# Shaping a nanobody against an LTD domain

A glutamate on a strand near the target's N terminus offered a charged foothold beside a patch of hydrophobic side chains. The target was an LTD domain-containing protein from *Adineta steineri*, and the binder was a nanobody. All structures and binding effects described here were inferred by computation rather than observed.

Target sequence: MNLLESEDLGPVCIDECLPDGKYSQLANTSAIQDVDLTGWRLLRSVNNAPEISFAMPSNFKLDNRKSVKIYACDEDSERLPCDLVSSNISTWDVGHTIITRLLNDNDEEKAVHIQMIAK

Starting nanobody: QVQLQESGGGSVQPGGSLTLSCAASGYGLKIILTGWFRQAPGKENEGVAAIFARRGSTTYADSVKGRFTISRDNAKDTVYLRMNSLKPEDTAIYYCASASIDTREPRAIVYWGQGTQVTVSS

Structure prediction before any mutation:
């Protein structure tokens, strides 16, 4: 039995993700508020390893009720829809303990998603 | 550096109560979530309850819901698990775990305690 927990301080949450480490997903759960994610970062630590990070692109806004997937890079691929591809993360990884954090442009934590599989 | 110390385990009769404590010590630790897990003989570990430090949000496994209560003393970095209406099936080693940020070298780390035995038998 896994422990899977999330906490949000604003309308943007870390939607679950990652049966195979291919992407992380953000969702804007507000019905009316768009959120400017310029300068925000998504950080992930797997099995207590140092955090890997993805910086949101310049001038990126997540419209109300929309989500975005951020794929690990293998190649830059235009086959993906409007989603994002990391240029520096080869996998979002999988493991027994996974902690993903979303920081705004002032390094304030706005969402956290925690998976702990007891071993 | 960072240590989690469980206490409060012991033996009780069915229907009894116990309160477990998990005290965190160490520098450079920002706790995000503390949870309790248990391992019964011959079984895999399972999550029991968890509490977020910032907002105090709690979750419980279905098997303990309504009987167990998790709470946190913000002043002392201590988390409690009050276990009521204990059943023989609750017999296990109980472990606390803390998902934390190490502020000295920023990274997210899960720390585990050593465990405390809870035995429920006639």
């Amino acid at each position: 039995m896994n422990l899977l927990e999330s906490e949000d301080l604003g309308p943007v949450c870390i939607d679950e993700c990652l049966p195979d480490g291919k992407y992380s997903q953000l969702a804007n759960t507000s019905a009316i508020q768009d959120v400017d994610l310029t300068g925000w970062r998504l950080l992930r630590s797997v099995n207590n390893a140092p955090e890997i990070s993805f910086a949101m692109p310049s001038n990126f806004k997540l419209d109300n009720r929309k989500s975005v997937k951020i794929y690990a890079c293998d190649e830059d691929s235009e086959r993906l829809p409007c989603d994002l591809v990391s240029s520096n993360i080869s996998t979002w990884d999988v493991g027994h303990t996974i902690i993903t954090r979303l920081l705004n442009d002032n390094d304030e934590e706005k969402a956290v998603h925690i998976q702990m599989i007891a071993k | 550096q960072v240590q989690l110390q469980e206490s409060g385990g012991g033996s009780v009769q069915p229907g009894g109560s116990l309160t477990l404590s998990c005290a965190a010590s160490g520098y450079g630790l920002k706790i995000i979530l503390t949870g309790w897990f248990r391992q019964a003989p011959g079984k895999e570990n399972e999550g029991v309850a968890a509490i977020f430090a910032r907002r105090g949000s709690t979750t419980y496994a279905d098997s303990v819901k309504g009987r167990f209560t998790i709470s946190r003393d913000n002043a002392k970095d201590t988390v409690y698990l009050r276990m009521n209406s204990l059943k023989p099936e609750d017999t296990a080693i109980y472990y606390c775990a803390s998902a934390s940020i190490d502020t000295r070298e920023p990274r997210a780390i899960v720390y585990w305690g050593q465990g405390t035995q809870v035995t429920v038998s006639s």

Residues were numbered sequentially along each chain, not by an antibody scheme. Initially, the binder's CDR2 lay against that glutamate, Glu5, and its neighbors through Leu9. CDR1 touched target Val112 and Ile114, while CDR3 reached target Ile99, Arg101 and the loop around Asn48. Each step modified the best design so far.

## CDR3 and its neighboring loops

Step 1 combined Arg55→Ile, Ile101→Pro and Val110→Leu, and the predicted effect on binding was highly unfavorable. Binder Arg55 had hydrogen-bonded to the backbone of target Asp8, Ile101 had rested against target Arg101, and Val110 had met target Asn48, Thr97 and Met116. The variant could not be placed reliably, leaving its contacts unknown.

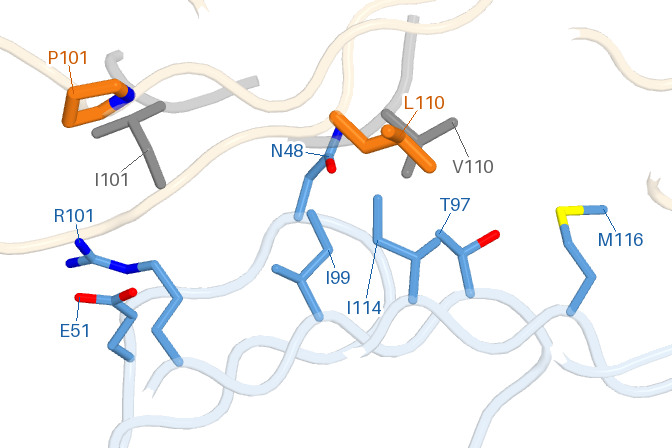
Val110→Leu and Ile101→Pro, with old side chains in gray, new ones in orange and target residues, including Asn48, Arg101 and Met116, in blue. These views use one predicted model apiece and draw its polar contacts as dashes; the discussion ignores those that don't recur across predictions.

For step 2, with Leu33→Ile, Ile101→Pro and Arg107→Leu, binding was expected to be far weaker than the starting design's. Binder Leu33 had touched target Glu5 and Ile114, and Arg107 had bonded to the backbone of target Asn48. No dependable complex emerged. Proline, shared with step 1, may have distorted CDR3, but it was never tested alone.

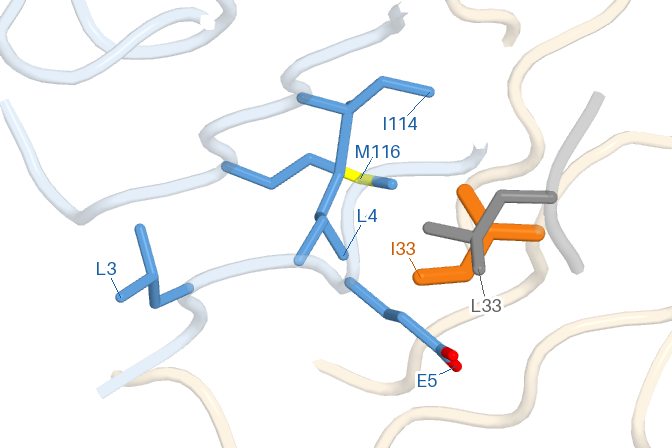
Leu33→Ile beside target Leu3, Glu5 and Ile114.

In step 3, Leu33→Pro, Ile109→Tyr and Val110→Ser were predicted to make the nanobody bind much worse. Binder Ile109 and Val110 had both engaged target Asn48. Serine plausibly offered too little nonpolar surface to target Met116, and proline may have strained CDR1, although the new arrangement was uncertain. The starting design was retained.

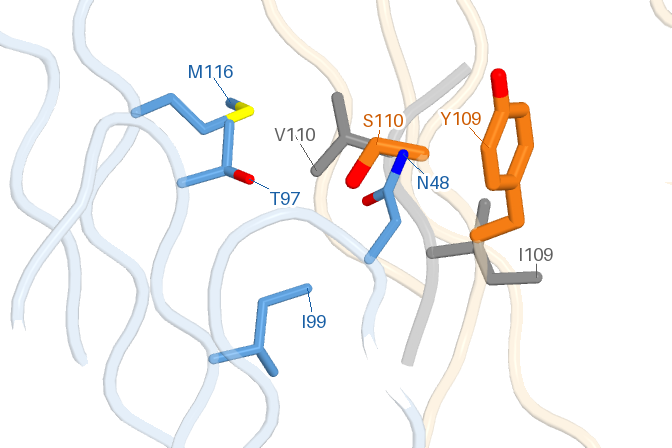
Val110→Ser and Ile109→Tyr, overlaid on the earlier design's pose, near target Asn48, Thr97 and Met116.

## The acidic strand and the hydrophobic patch

Step 4 introduced Ser57→Arg and Ala99→Val, and the modelled grip was tighter than before. Binder Ser57 had only grazed target Glu7, whereas arginine formed a salt bridge with target Glu5 and a hydrogen bond to the backbone of Ser6. Valine kept alanine's contacts with target Ile99 and Ile114, perhaps filling the space better.

Elsewhere, binder Pro106 gained a backbone hydrogen bond with target Glu51 and Trp112 reached target Met116, while CDR1 lost some packing. Neither substitution could be credited alone, and both were carried forward.

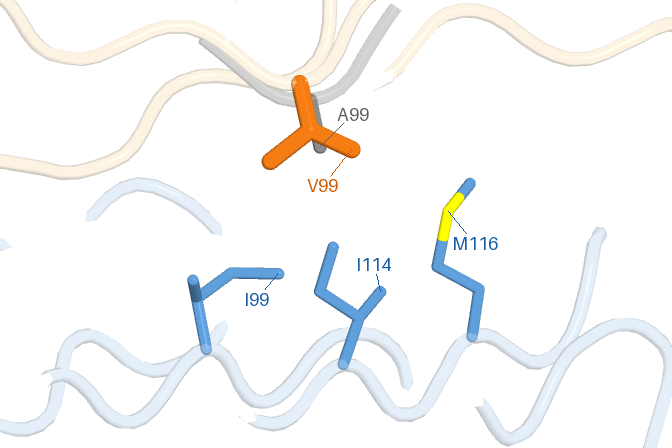
Ala99→Val beside target Ile99, Ile114 and Met116.

Step 5, comprising Ile32→Asn, Arg107→His and Ala108→Met, had a strongly unfavorable computed effect on binding. Binder Ile32 had covered target Val112, Arg107 had held the Asn48 loop, and Ala108 had sat against target Ile99. Lost hydrophobic contact or crowding by methionine could have contributed, but there was no trustworthy structure to check.

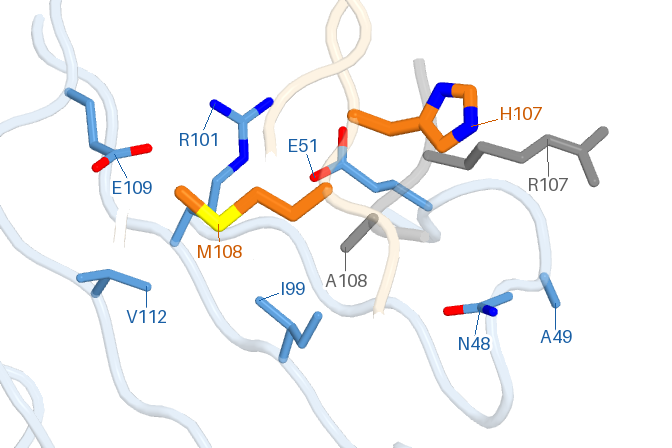
Ala108→Met and Arg107→His near target Asn48, Glu51 and Ile99.

For step 6, with Arg55→Tyr and Ile101→Glu, expected binding fell far below that of the best design so far. Tyrosine stayed against target Glu7 and Leu9 but lost the hydrogen bond to Asp8. Glutamate added a salt bridge with target Arg101. These contacts did not explain so large a decline, though an ion pair may fail to repay the cost of stripping water from its charges.

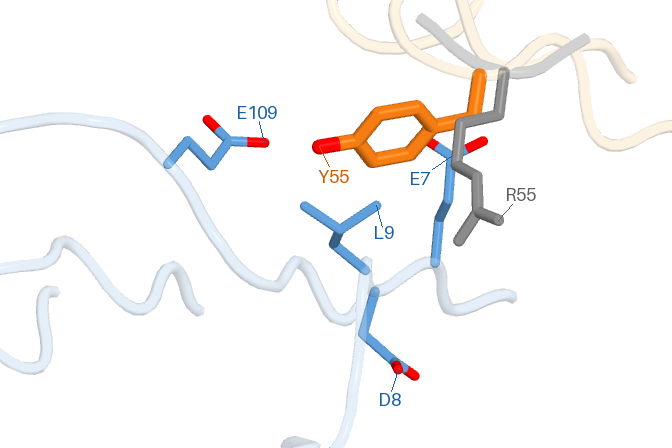
Arg55→Tyr beside target Glu7, Asp8 and Leu9.

In step 7, Phe52→Tyr and Thr59→Leu made the nanobody bind worse in the prediction. Tyrosine gained a hydrogen bond to the backbone of target Ser6 but gave up phenylalanine's contacts with Glu5 and Val112. Leucine still touched target Glu5 but lacked the hydroxyl that had bonded to it. Both substitutions thus eroded contact with that glutamate, a possible reason for the decline.

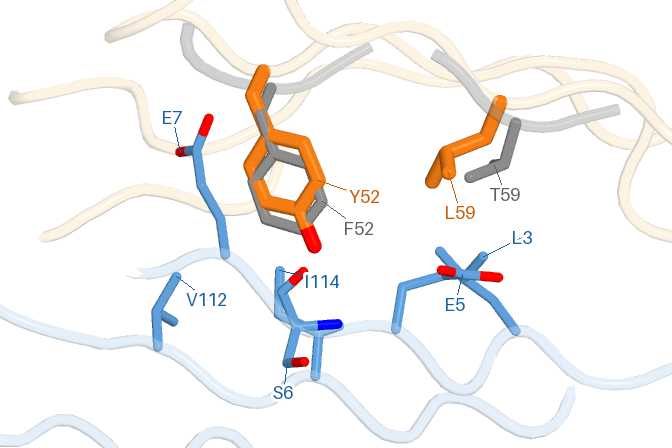
Phe52→Tyr and Thr59→Leu near target Glu5, Ser6, Glu7 and Val112.

## Around target Ile99 and Arg101

Step 8 brought Arg57→Thr, Arg107→Lys and Ala108→Leu, and the predicted grip was much looser. No binding geometry could be assigned with confidence. Threonine could not reproduce the salt bridge to target Glu5, and leucine may have been too bulky where the binder's backbone had bonded to target Ser45.

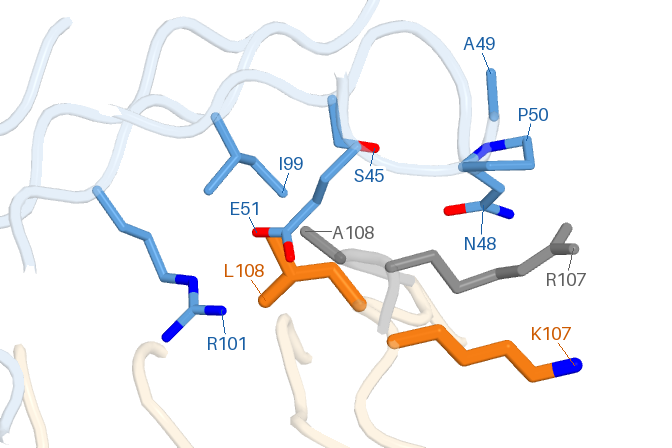
Ala108→Leu and Arg107→Lys near target Ser45, Asn48 and Ile99.

Step 9 paired Ile101→Val with Ala108→Ser, and the computed effect on binding was favorable. Valine remained against target Arg101, while serine preserved the backbone bond to target Ser45 and the contact with Ile99. Binder Arg107 additionally touched target Ala49. Compact side chains may have let CDR3 settle, although such similar contacts explained little. Both substitutions were kept.

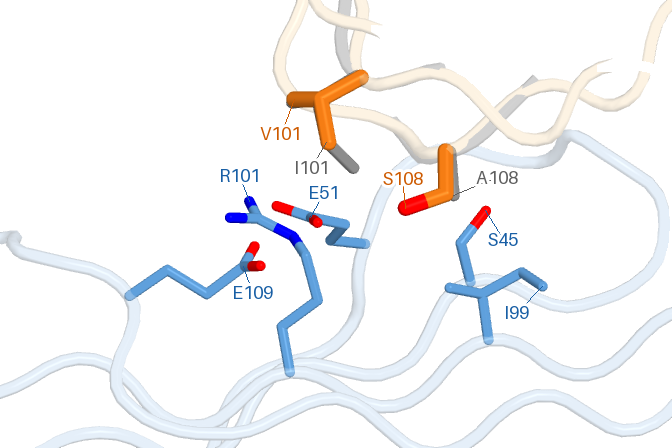
Ala108→Ser and Ile101→Val beside target Ser45, Ile99 and Arg101.

For step 10, with Ala53→Val, Ser100→Arg and Thr103→Tyr, binding was expected to be on par with the best design so far. None of these positions had made steady contact, and afterward only the tyrosine brushed target Arg101. The variant was not adopted.

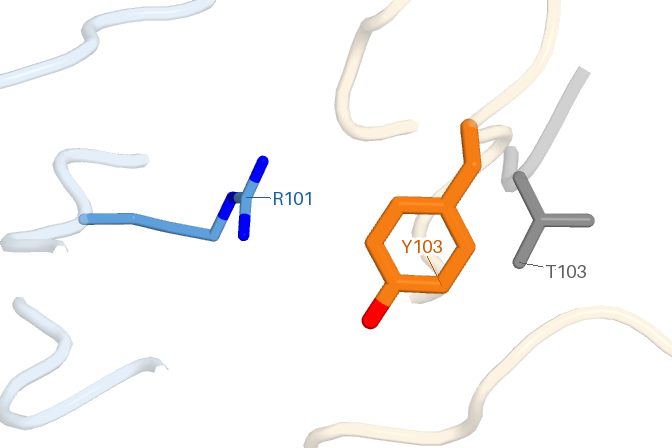
Thr103→Tyr near target Arg101.

In step 11, Ser100→Arg, Thr103→Tyr and Arg104→Ser were predicted to make the nanobody bind better. Tyrosine again only skimmed target Arg101, binder positions 100 and 104 made no lasting contact before or after, and Leu33 lost a contact with target Leu3. The contacts did not account for the gain. Comparison with step 10 pointed to gaining Ser104, retaining Ala53, or both. All three substitutions were carried forward.

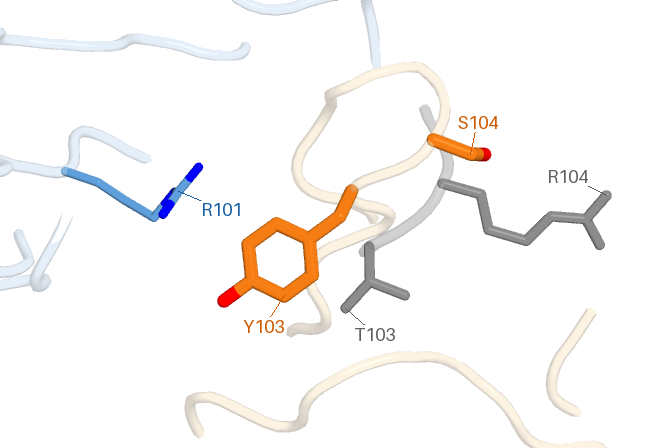
Thr103→Tyr and Arg104→Ser with target Arg101.

## The Glu5–Leu9 stretch and the Asn48 loop

Step 12 combined Arg57→Gly and Ile109→Tyr, and the modelled grip was far looser. Glycine forfeited the bonds to target Glu5 and Ser6, and tyrosine only grazed target Asn48, where isoleucine had packed. CDR3 also lost backbone hydrogen bonds to target Ser45 and Glu51, suggesting that both regions of the interface had suffered.

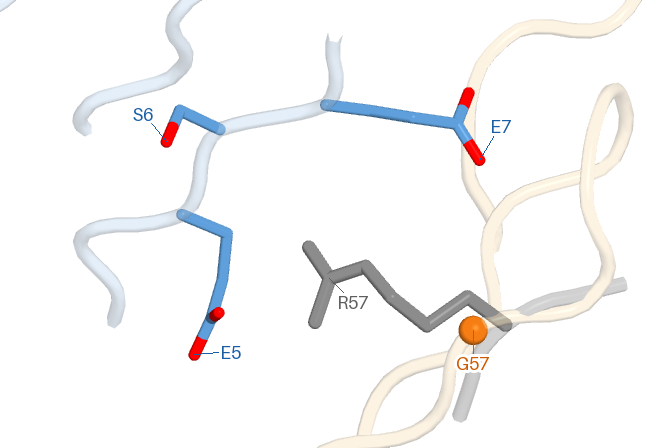
Arg57→Gly beside target Glu5, Ser6 and Glu7.

Step 13, comprising Leu33→Ile, Arg55→Met and Tyr103→Trp, had an unfavorable predicted effect on binding. Isoleucine still touched target Ile114, methionine traded the bond to target Asp8 for a backbone bond to Glu7, and tryptophan found no steady partner. Binder Val99 lost contact with target Ile114, and binder Lys30 approached the similarly charged target Arg101. Either indirect change might have been costly.

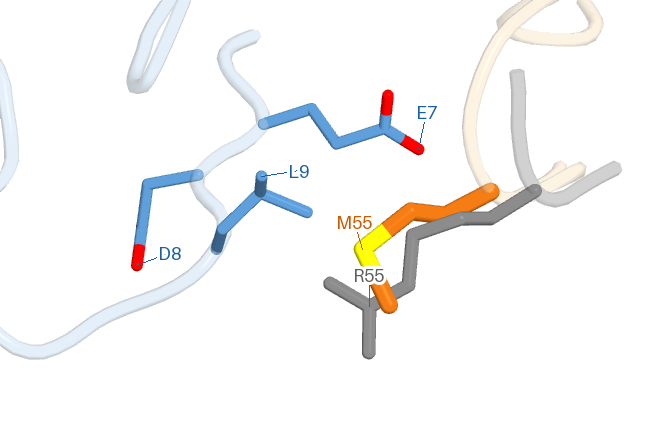
Arg55→Met beside target Glu7, Asp8 and Leu9.

For step 14, with Arg57→Tyr and Arg107→Tyr, binding was expected to be much weaker than that of the best design so far. Binder Tyr57 made no stable contact, so the salt bridge to target Glu5 disappeared. Tyr107 engaged target Pro50 and Glu51 but no longer bonded to Asn48, which binder Ile109 also released. The aromatic rings apparently could not replace the arginines' polar interactions.

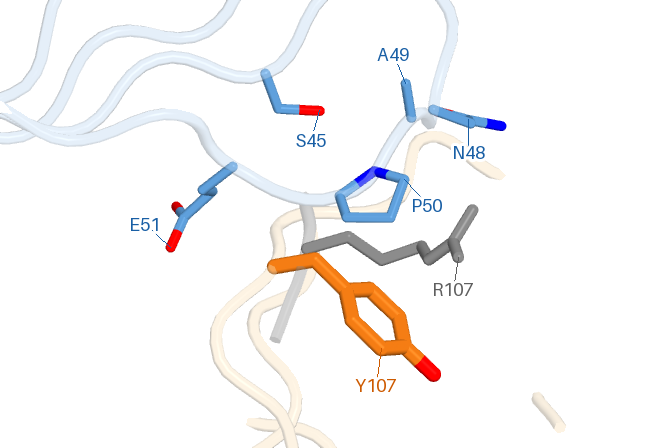
Arg107→Tyr near target Asn48, Pro50 and Glu51.

In step 15, Arg55→Leu and Pro106→Gly left predicted binding about the same. Leucine lay against target Glu7 and Leu9 without bonding to Asp8, suggesting that this bond was dispensable. Glycine lost proline's packing against target Glu51 but kept the hydrogen bond between the backbones. The variant was not adopted.

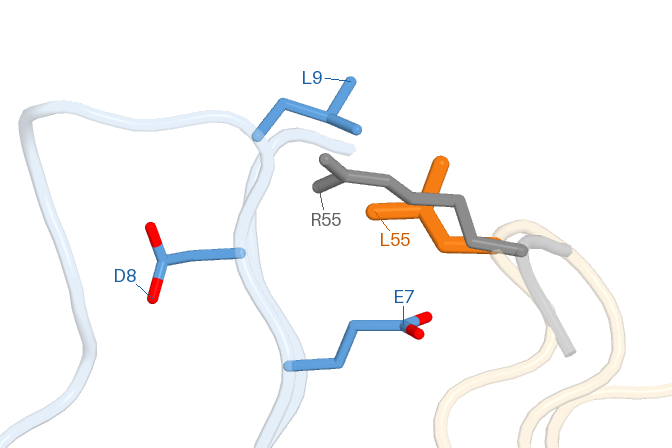
Arg55→Leu beside target Glu7, Asp8 and Leu9.

## The whole interface

The best design overall came from step 11 and carried Ser57→Arg, Ala99→Val, Ser100→Arg, Ile101→Val, Thr103→Tyr, Arg104→Ser and Ala108→Ser. It was predicted to bind far better than the starting nanobody, with moderate confidence in the modelled interface.

Final nanobody: QVQLQESGGGSVQPGGSLTLSCAASGYGLKIILTGWFRQAPGKENEGVAAIFARRGRTTYADSVKGRFTISRDNAKDTVYLRMNSLKPEDTAIYYCASVRVDYSEPRSIVYWGQGTQVTVSS

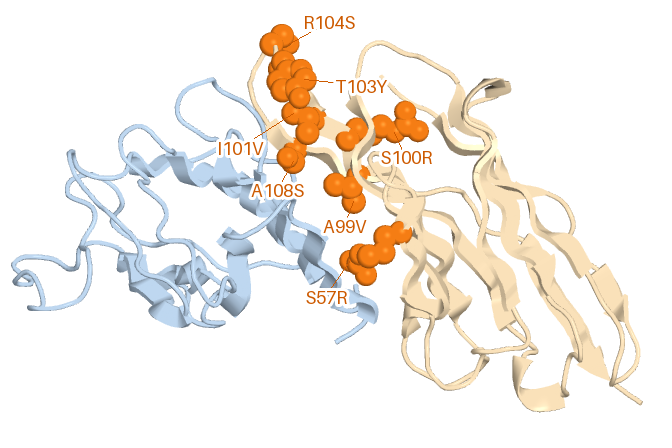
The final complex, with the target in pale blue, the binder in pale orange and side chains that differ from the start as orange spheres.

The predictions favored surrounding target Glu5 with the binder's positively charged Arg57, hydrogen-bonding Thr59 and aromatic Phe52. Over the target's hydrophobic patch of Ile99, Val112, Ile114 and Met116, the best design placed nonpolar Ile32, Leu33, Phe37, Val99, Val110 and Trp112. In CDR3, the favored combination set Arg107 and Ile109 against the target's Asn48 loop, a small residue at 108, and a compact aliphatic residue at 101.

The predictions disfavored variants that replaced binder Arg57 or Arg107, put a bulky side chain at 108 or tyrosine at 109, or introduced proline at 33 or 101. Because substitutions always came in groups, these preferences remained inferences. An added salt bridge or hydrogen bond did not guarantee better predicted binding, and every gain came with the existing hold on target Glu5 and the Asn48 loop intact.